The surface covered by the binder was a largely nonpolar patch of a YCII-related domain-containing protein from the Terrabacteria group, where aromatic residues and prolines from strands, helices and loops came together. The binder was a nanobody of 115 residues, numbered here sequentially along its chain. All structures and binding outcomes described below came from computation, and none was measured.

The target sequence was: MAYFVLKFVPHRPDFPADLSDAESSVMNEHFAYWQKRLKDGVAVVYGPVGDPAGVWGLAVVEVGAHADALALRDGDPVVAGGLGVTEVYPMLNALVR

The starting nanobody was: EVQLVESGGGLVQAGESLRLSCAASGSNFLAIEMGWYRQPPGKQREGVAAITFFGKTTYAESVKGRFAISKANAKNTVYLQMNSLRPEDTAVYYCKVVLWSFQYWGQGTQVTVSS

A model of the two together, with the target as the first chain:
């Protein structure tokens, strides 16, 4: 098993404070997507990061391969819905609880 | 789940002040933004003031210089100090809390400004 960082960067700096109704629906699906991955033990941690340059979304996942991390990226409603771009990075070492 | 409790509304004379408060309760969370909206009689709901997690404030032009938004992070509470009130400030005032995946609204508190 390996650990990966998924960093979701929204297309605009005021996200999510300026969401449309359609974007808000995508964000609700995004929450459910990661809540399930937390419950299943796939996600180690999930949540927004308070960056002064703009809030972005973090997920750390435990999966078998890099391709599995890419599949999690592609399955995320915010990526499919075009709300931003998710970067995927392997963790070269991970200490977990 | 976040629950919002608004208070501080009421009936006042033009030129007087009111202070609204909105206490947010729920799981461990840090709001990305908290704010106040209002709906005047027969009109659409409009933004009044907002404050971000880092303390950046924004105001509608109609309230700049008269209203001041602030927050108490330890209490998950946002305040709206409304000075020099005018009859056109009469509205139901709603608290809004912005999280990453959800936005929450209070039930509203009536502010009535008589001339």
């Amino acid at each position: 098993m390996a650990y990966f960082v998924l960093k979701f960067v929204p297309h605009r700096p005021d996200f999510p404070a300026d969401l449309s109704d359609a974007e808000s629906s995508v964000m609700n699906e995004h929450f459910a997507y990661w809540q399930k991955r937390l419950k299943d033990g796939v996600a180690v941690v999930y949540g927004p990061v308070g960056d002064p340059a703009g809030v972005w979304g973090l997920a750390v996942v435990e999966v078998g391969a890099h391709a599995d991390a890419l599949a999690l990226r592609d399955g995320d409603p915010v990526v499919a819905g075009g709300l931003g771009v998710t970067e995927v990075y392997p963790m070269l070492n991970a200490l977990v609880r | 789940e976040v629950q919002l409790v608004e208070s501080g509304g009421g009936l006042v004379q033009a030129g007087e002040s009111l202070r609204l408060s909105c206490a947010a309760s729920g799981s461990n969370f840090l709001a990305i933004e908290m704010g106040w909206y209002r709906q005047p009689p027969g009109k659409q709901r409009e933004g009044v003031a907002a404050i971000t997690f880092f303390g950046k404030t924004t105001y509608a032009e109609s309230v700049k210089g008269r209203f001041a938004i602030s927050k108490a992070n330890a209490k998950n509470t946002v305040y709206l100090q409304m000075n020099s009130l005018r009859p056109e400030d009469t509205a139901v005032y709603y608290c809004k809390v912005v999280l990453w995946s959800f936005q929450y609204w209070g039930q509203g508190t009536q502010v009535t400004v008589s001339s």

In the starting model, the binder's CDR3 loop lay across the patch. Its Trp100 sat among the target's strand residues Phe8, Pro48, Trp56 and Gly57, and also reached Phe15, Pro16, Met27 and Val55. Beside it, binder residues Ser101 and Phe102 met a target helix at Phe31, while Val98 and Gln103 met Pro16. Ile32 of CDR1 touched the target's Pro16 and Val55, and Phe54 of CDR2 rested on the target loop from Gly50 to Pro52. Each design carried one new binder mutation and was compared with the baseline, the best design up to that point.

The first design had tyrosine in place of Trp100, and the predicted effect was strongly negative. Besides its extensive packing, the tryptophan had formed a hydrogen bond with the target's His30. With tyrosine, the nanobody could not be placed on the target with confidence. A single ring with a hydroxyl at its tip probably could not fill the space occupied by the fused rings of the indole.

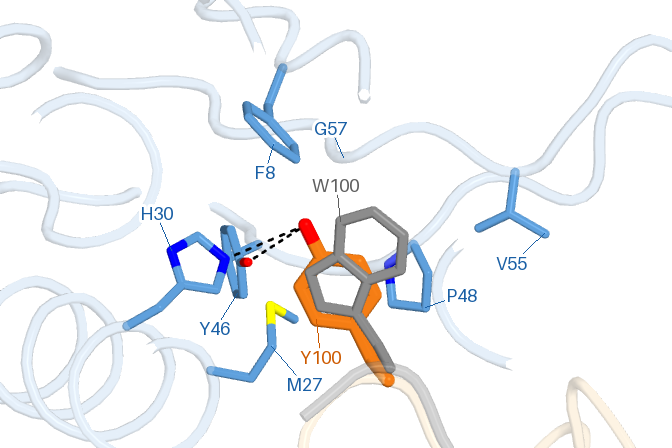
Tyrosine in place of Trp100 is shown with target residues including Phe8, His30 and Tyr46, with the old side chain gray, the new one orange and the target's residues blue. Here and below, any dashes link polar atoms that lie close in one sampled model; the description keeps to bonds found in a majority of the models.

Glutamate in place of Leu99, in CDR3, had a positive predicted effect. Both side chains only grazed the target's Pro16, although the binder's Glu33 gained a contact with the target's Ala17. A charged residue may have suited a position so little involved in packing, but the contacts did not clearly explain the gain. Glu99 was carried forward in the new baseline.

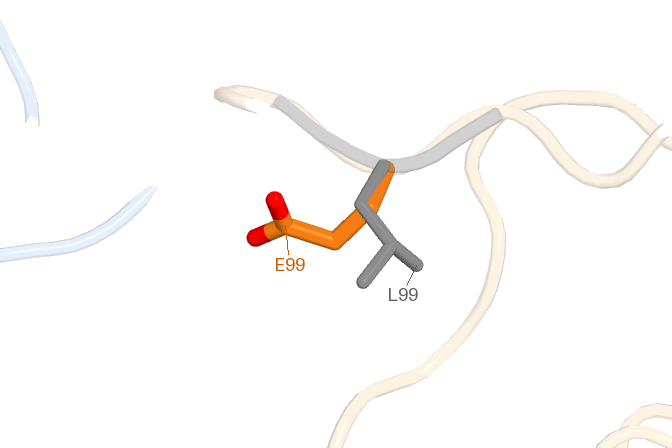
Glutamate in place of Leu99 is shown alone, since no target residue lies close enough to be drawn.

With glycine in place of Ser101, the predicted effect was sharply negative. Serine had rested against the target's Phe31, and the glycine design yielded no reliable bound structure. Glycine removes the side chain and frees the backbone, so it may have both cost a contact and loosened the loop next to Trp100.

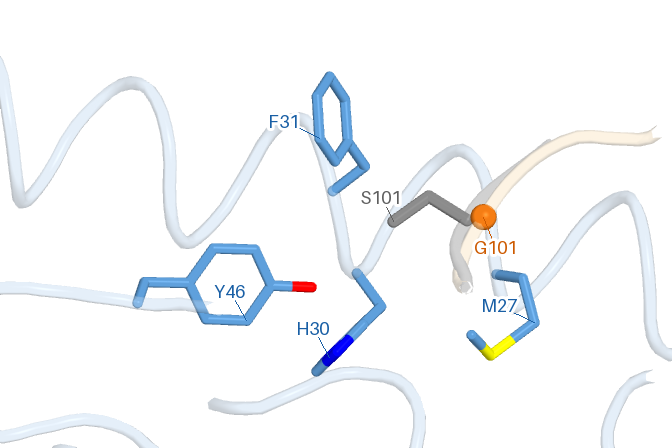
Glycine in place of Ser101 is shown beside the target's Met27, His30, Phe31 and Tyr46.

Phenylalanine in place of Trp100 gave a large negative predicted effect. In this baseline the tryptophan kept its broad packing and made hydrogen bonds to both His30 and Tyr46 of the target. With phenylalanine, which is smaller and has no polar group, the binding arrangement became uncertain. This suggested that the earlier failure of tyrosine was not due to its hydroxyl alone.

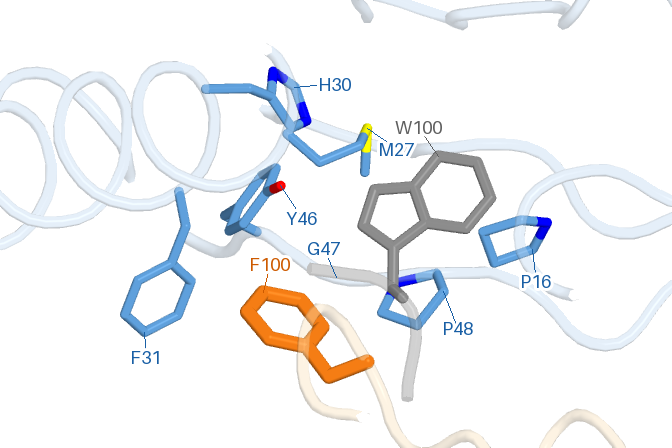
Phenylalanine in place of Trp100 is shown with target residues including Met27, His30, Tyr46 and Pro48.

For methionine in place of Val98, in CDR3, the predicted effect was strongly negative. Methionine touched the target's Pro16 and Ala17, just as valine had. However, the binder's Glu33 lost its contact with Ala17, and its Gln103 lost a hydrogen bond to the backbone of Pro16. The longer side chain seemed to keep its own partners at the expense of its neighbors' fit.

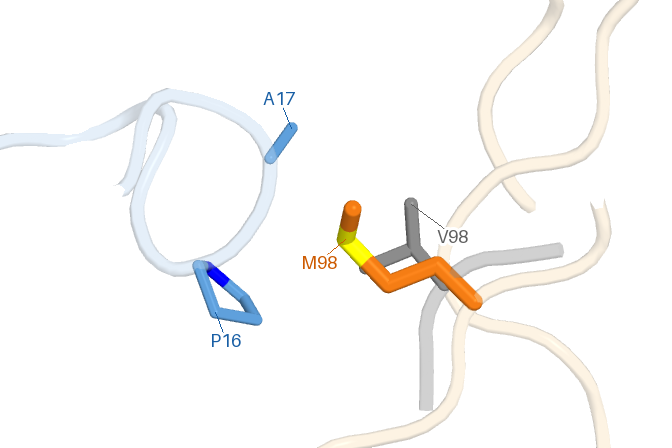
Methionine in place of Val98 is shown against the target's Pro16 and Ala17.

Valine in place of Phe54, in CDR2, was neutral in its predicted effect. The phenyl ring had covered the target's Gly50, Asp51 and Pro52, whereas valine reached only Pro52. The adjacent binder residue Phe53 picked up a contact with Gly50, which may have offset the loss. The baseline kept Phe54.

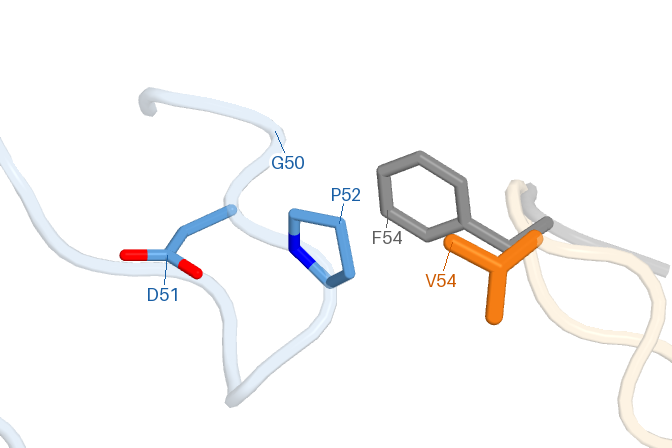
Valine in place of Phe54 is shown beside the target's Gly50, Asp51 and Pro52.

Tyrosine in place of Trp100, now in the baseline containing Glu99, had a strongly negative predicted effect. The tryptophan's packing and its hydrogen bonds to the target's His30 and Tyr46 gave way to a complex that could not be modelled with confidence. The improvement next door had evidently not made the indole dispensable.

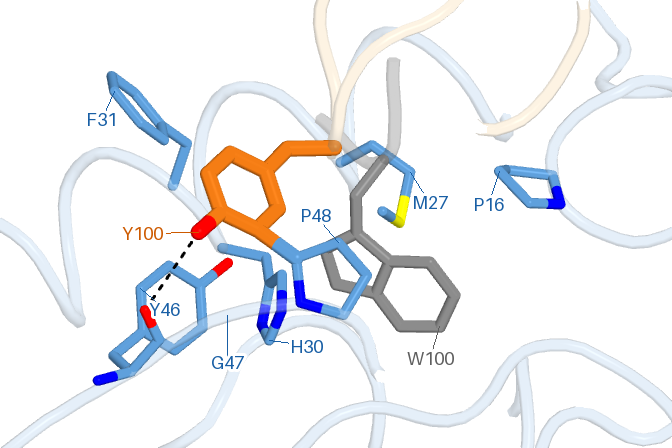
Tyrosine in place of Trp100 is shown with target residues including Pro16, His30, Phe31 and Tyr46.

When isoleucine stood in place of Phe102, in CDR3, the predicted effect was negative. Phenylalanine had lain against Asn28 and Phe31 on the target helix, while isoleucine held no consistent contact with the target. Nonpolar character alone was apparently insufficient, and the reach and flat face of the ring probably mattered.

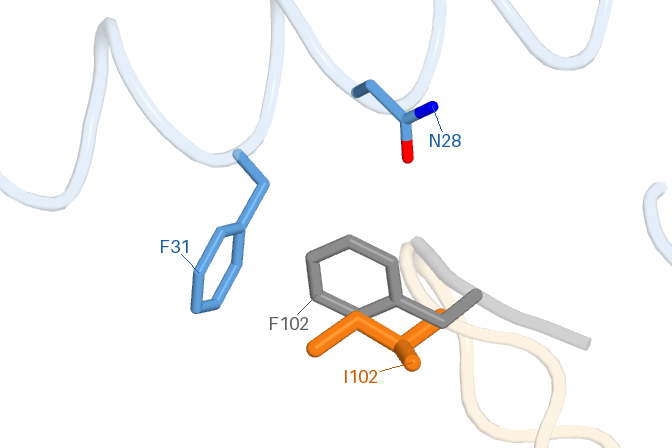
Isoleucine in place of Phe102 is shown near the target's Asn28 and Phe31.

Phenylalanine in place of Ser101 produced a positive predicted effect. Where serine had packed only against the target's Phe31, the new ring met His30, Phe31 and Tyr46. It likely covered aromatic surface that a small side chain had left open, a reading consistent with the poor result for glycine. Phe101 joined Glu99 in the baseline.

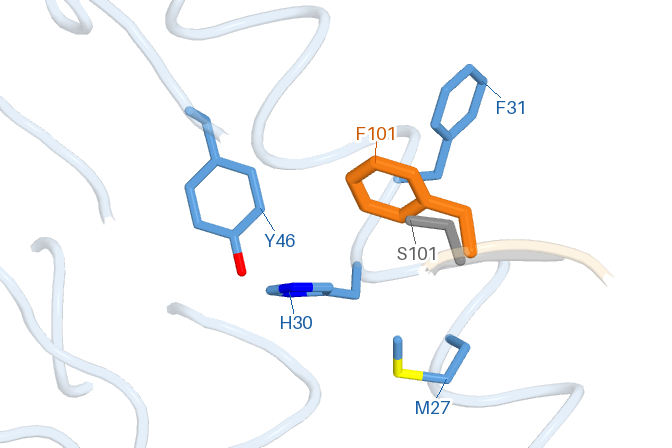
Phenylalanine in place of Ser101 is shown among the target's Met27, His30, Phe31 and Tyr46.

The design with glutamine in place of Ile32, in CDR1, showed a markedly negative predicted effect. Isoleucine had bridged the target's Pro16 and Val55, and without it no dependable placement of the nanobody emerged. Neither of those side chains can form a hydrogen bond, so a polar amide was probably a poor partner for them.

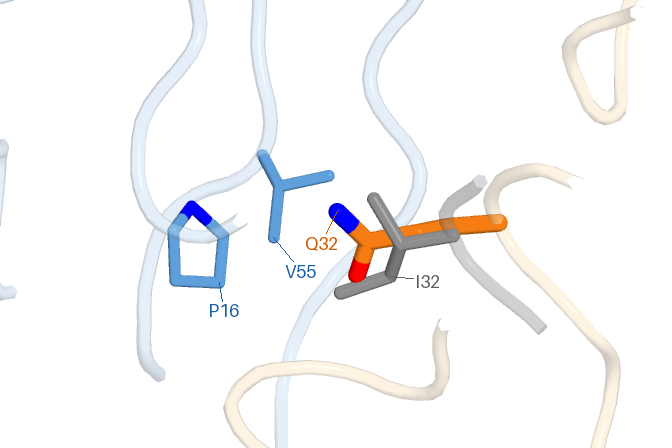
Glutamine in place of Ile32 is shown with the target's Pro16 and Val55.

Phenylalanine in place of Trp100, this time alongside Phe101, had a large negative predicted effect. The complex could now be modelled, and the ring kept much of the original packing and also touched the target's Tyr46. It no longer reached Trp56 or Gly57, however, and the hydrogen bonds to His30 and Tyr46 were gone. Both the size of the indole and its polar nitrogen may have counted, though this mutation could not separate the two.

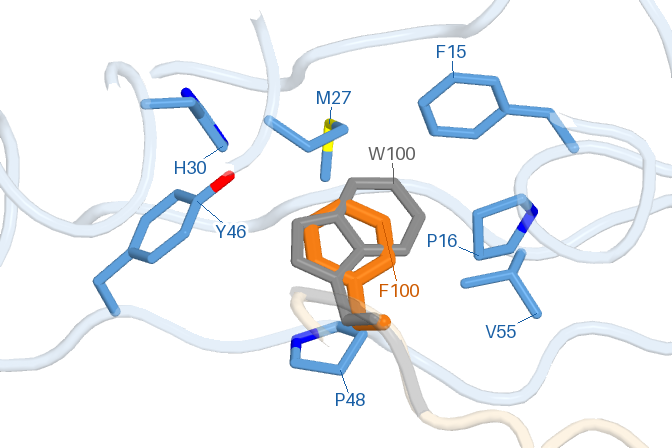
Phenylalanine in place of Trp100 is shown with target residues including Phe15, Met27, His30, Tyr46 and Val55.

Proline in place of Phe102 was strongly negative in its predicted effect. Phenylalanine had packed against the target's Phe31 in this baseline, and proline, like isoleucine before it, made no lasting contact. Proline also restricts the backbone and lacks an amide hydrogen, so the heavier penalty may have reflected a distorted CDR3.

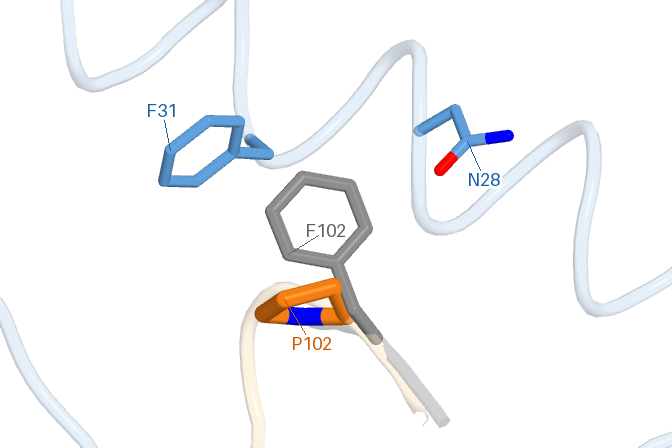
Proline in place of Phe102 is shown near the target's Asn28 and Phe31.

With aspartate in place of Phe54, the predicted effect was positive. Aspartate gave up the ring's packing on the target loop and only brushed Pro52, but the binder's Phe53 now packed against Gly50, Asp51 and Val55. A smaller residue at position 54 apparently let its neighbor settle onto the target, as had happened in part with valine. No direct contact explained why aspartate did better than valine. Asp54 entered the baseline with Glu99 and Phe101.

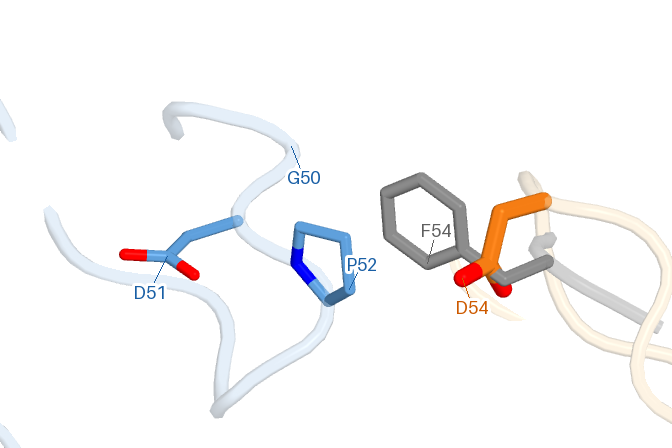
Aspartate in place of Phe54 is shown beside the target's Gly50, Asp51 and Pro52.

A design with leucine in place of Ile32 had a negative predicted effect. Leucine retained the contacts with the target's Pro16 and Val55, but the binder's Trp100 lost the packing it had made against the target's Tyr46 in this baseline. Because the two isomers differ in where they branch, shape probably mattered here as well as nonpolar character.

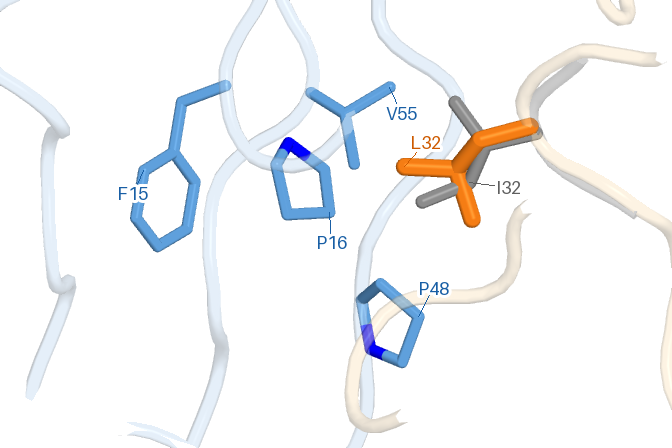
Leucine in place of Ile32 is shown with the target's Phe15, Pro16, Pro48 and Val55.

For leucine in place of Phe53, in CDR2, the predicted effect was sharply negative. The phenyl ring had spanned the target's Gly50, Asp51 and Val55, whereas leucine made only a faint contact with Val55. Glycine leaves its backbone exposed, and a flat ring was probably better able to lie against it than a branched side chain.

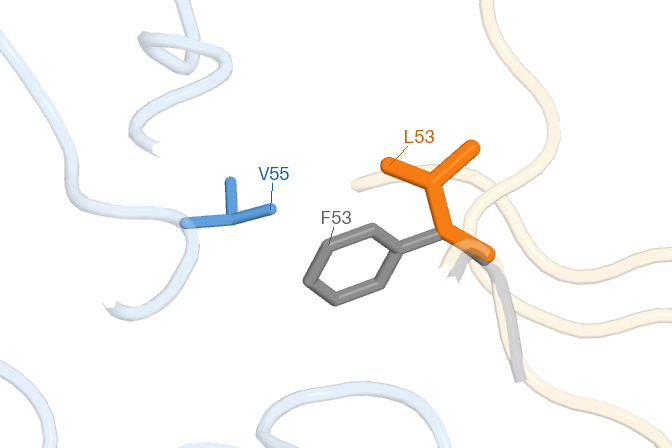
Leucine in place of Phe53 is shown near the target's Val55, with the old binder laid onto the new pose.

Methionine in place of Phe53 had a strongly negative predicted effect. The contacts with the target's Gly50, Asp51 and Val55 could no longer be followed, because the model found no trustworthy position for the nanobody. A flexible chain seemed no better a substitute for the ring than leucine had been.

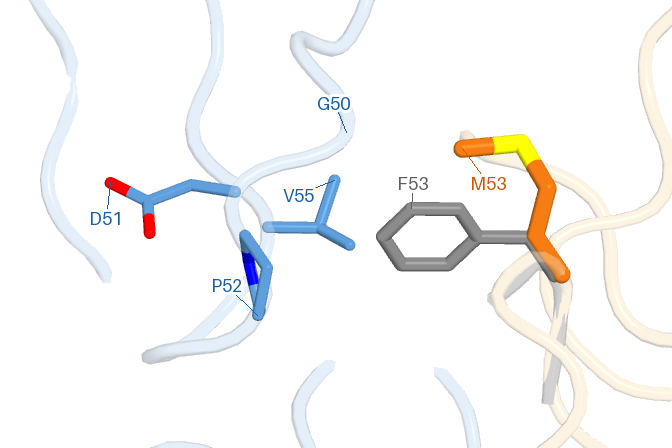
Methionine in place of Phe53 is shown with the target's Gly50, Asp51, Pro52 and Val55, with the variant laid onto the earlier design's pose.

The best design overall carried aspartate in place of Phe54, glutamate in place of Leu99 and phenylalanine in place of Ser101. It was predicted to bind far better than the starting nanobody, and its interface was modelled with confidence.

Its sequence was: EVQLVESGGGLVQAGESLRLSCAASGSNFLAIEMGWYRQPPGKQREGVAAITFDGKTTYAESVKGRFAISKANAKNTVYLQMNSLRPEDTAVYYCKVVEWFFQYWGQGTQVTVSS

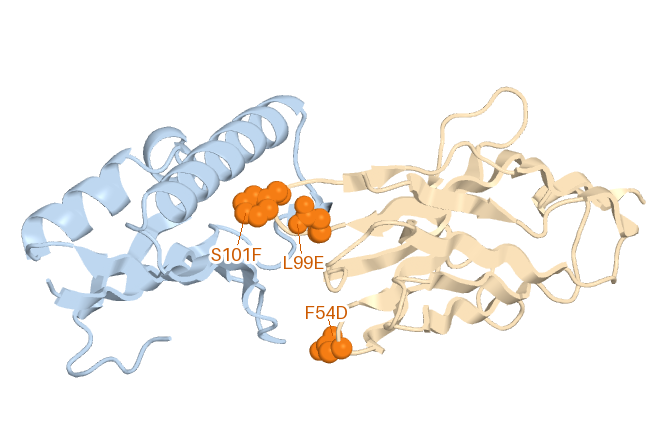
The whole final complex is shown with the target pale blue, the binder pale orange and the side chains that differ from the start as orange spheres.

The predictions favored a binder built around tryptophan at position 100, which in the final model packed from the target's Phe8 and Pro10 across to Trp56 and Gly57 and made a hydrogen bond to Tyr46. They favored phenylalanine at three further binder positions: 101 against the target's His30, Phe31 and Tyr46, 102 against Phe31, and 53 against Gly50, Asp51 and Val55. Around the target's Pro16 they preferred the compact, beta-branched Ile32 and Val98, with the binder's Lys96 hydrogen bonding to the backbone of Ala17 and its Gln103 to those of Pro16 and Ala17. Acidic residues suited binder positions 54 and 99, where they made little direct contact. The mutations to avoid, on these predictions, were smaller rings at 100, nonaromatic residues at 53 or 102, glycine at 101, a longer chain at 98, and a polar or differently branched side chain at 32.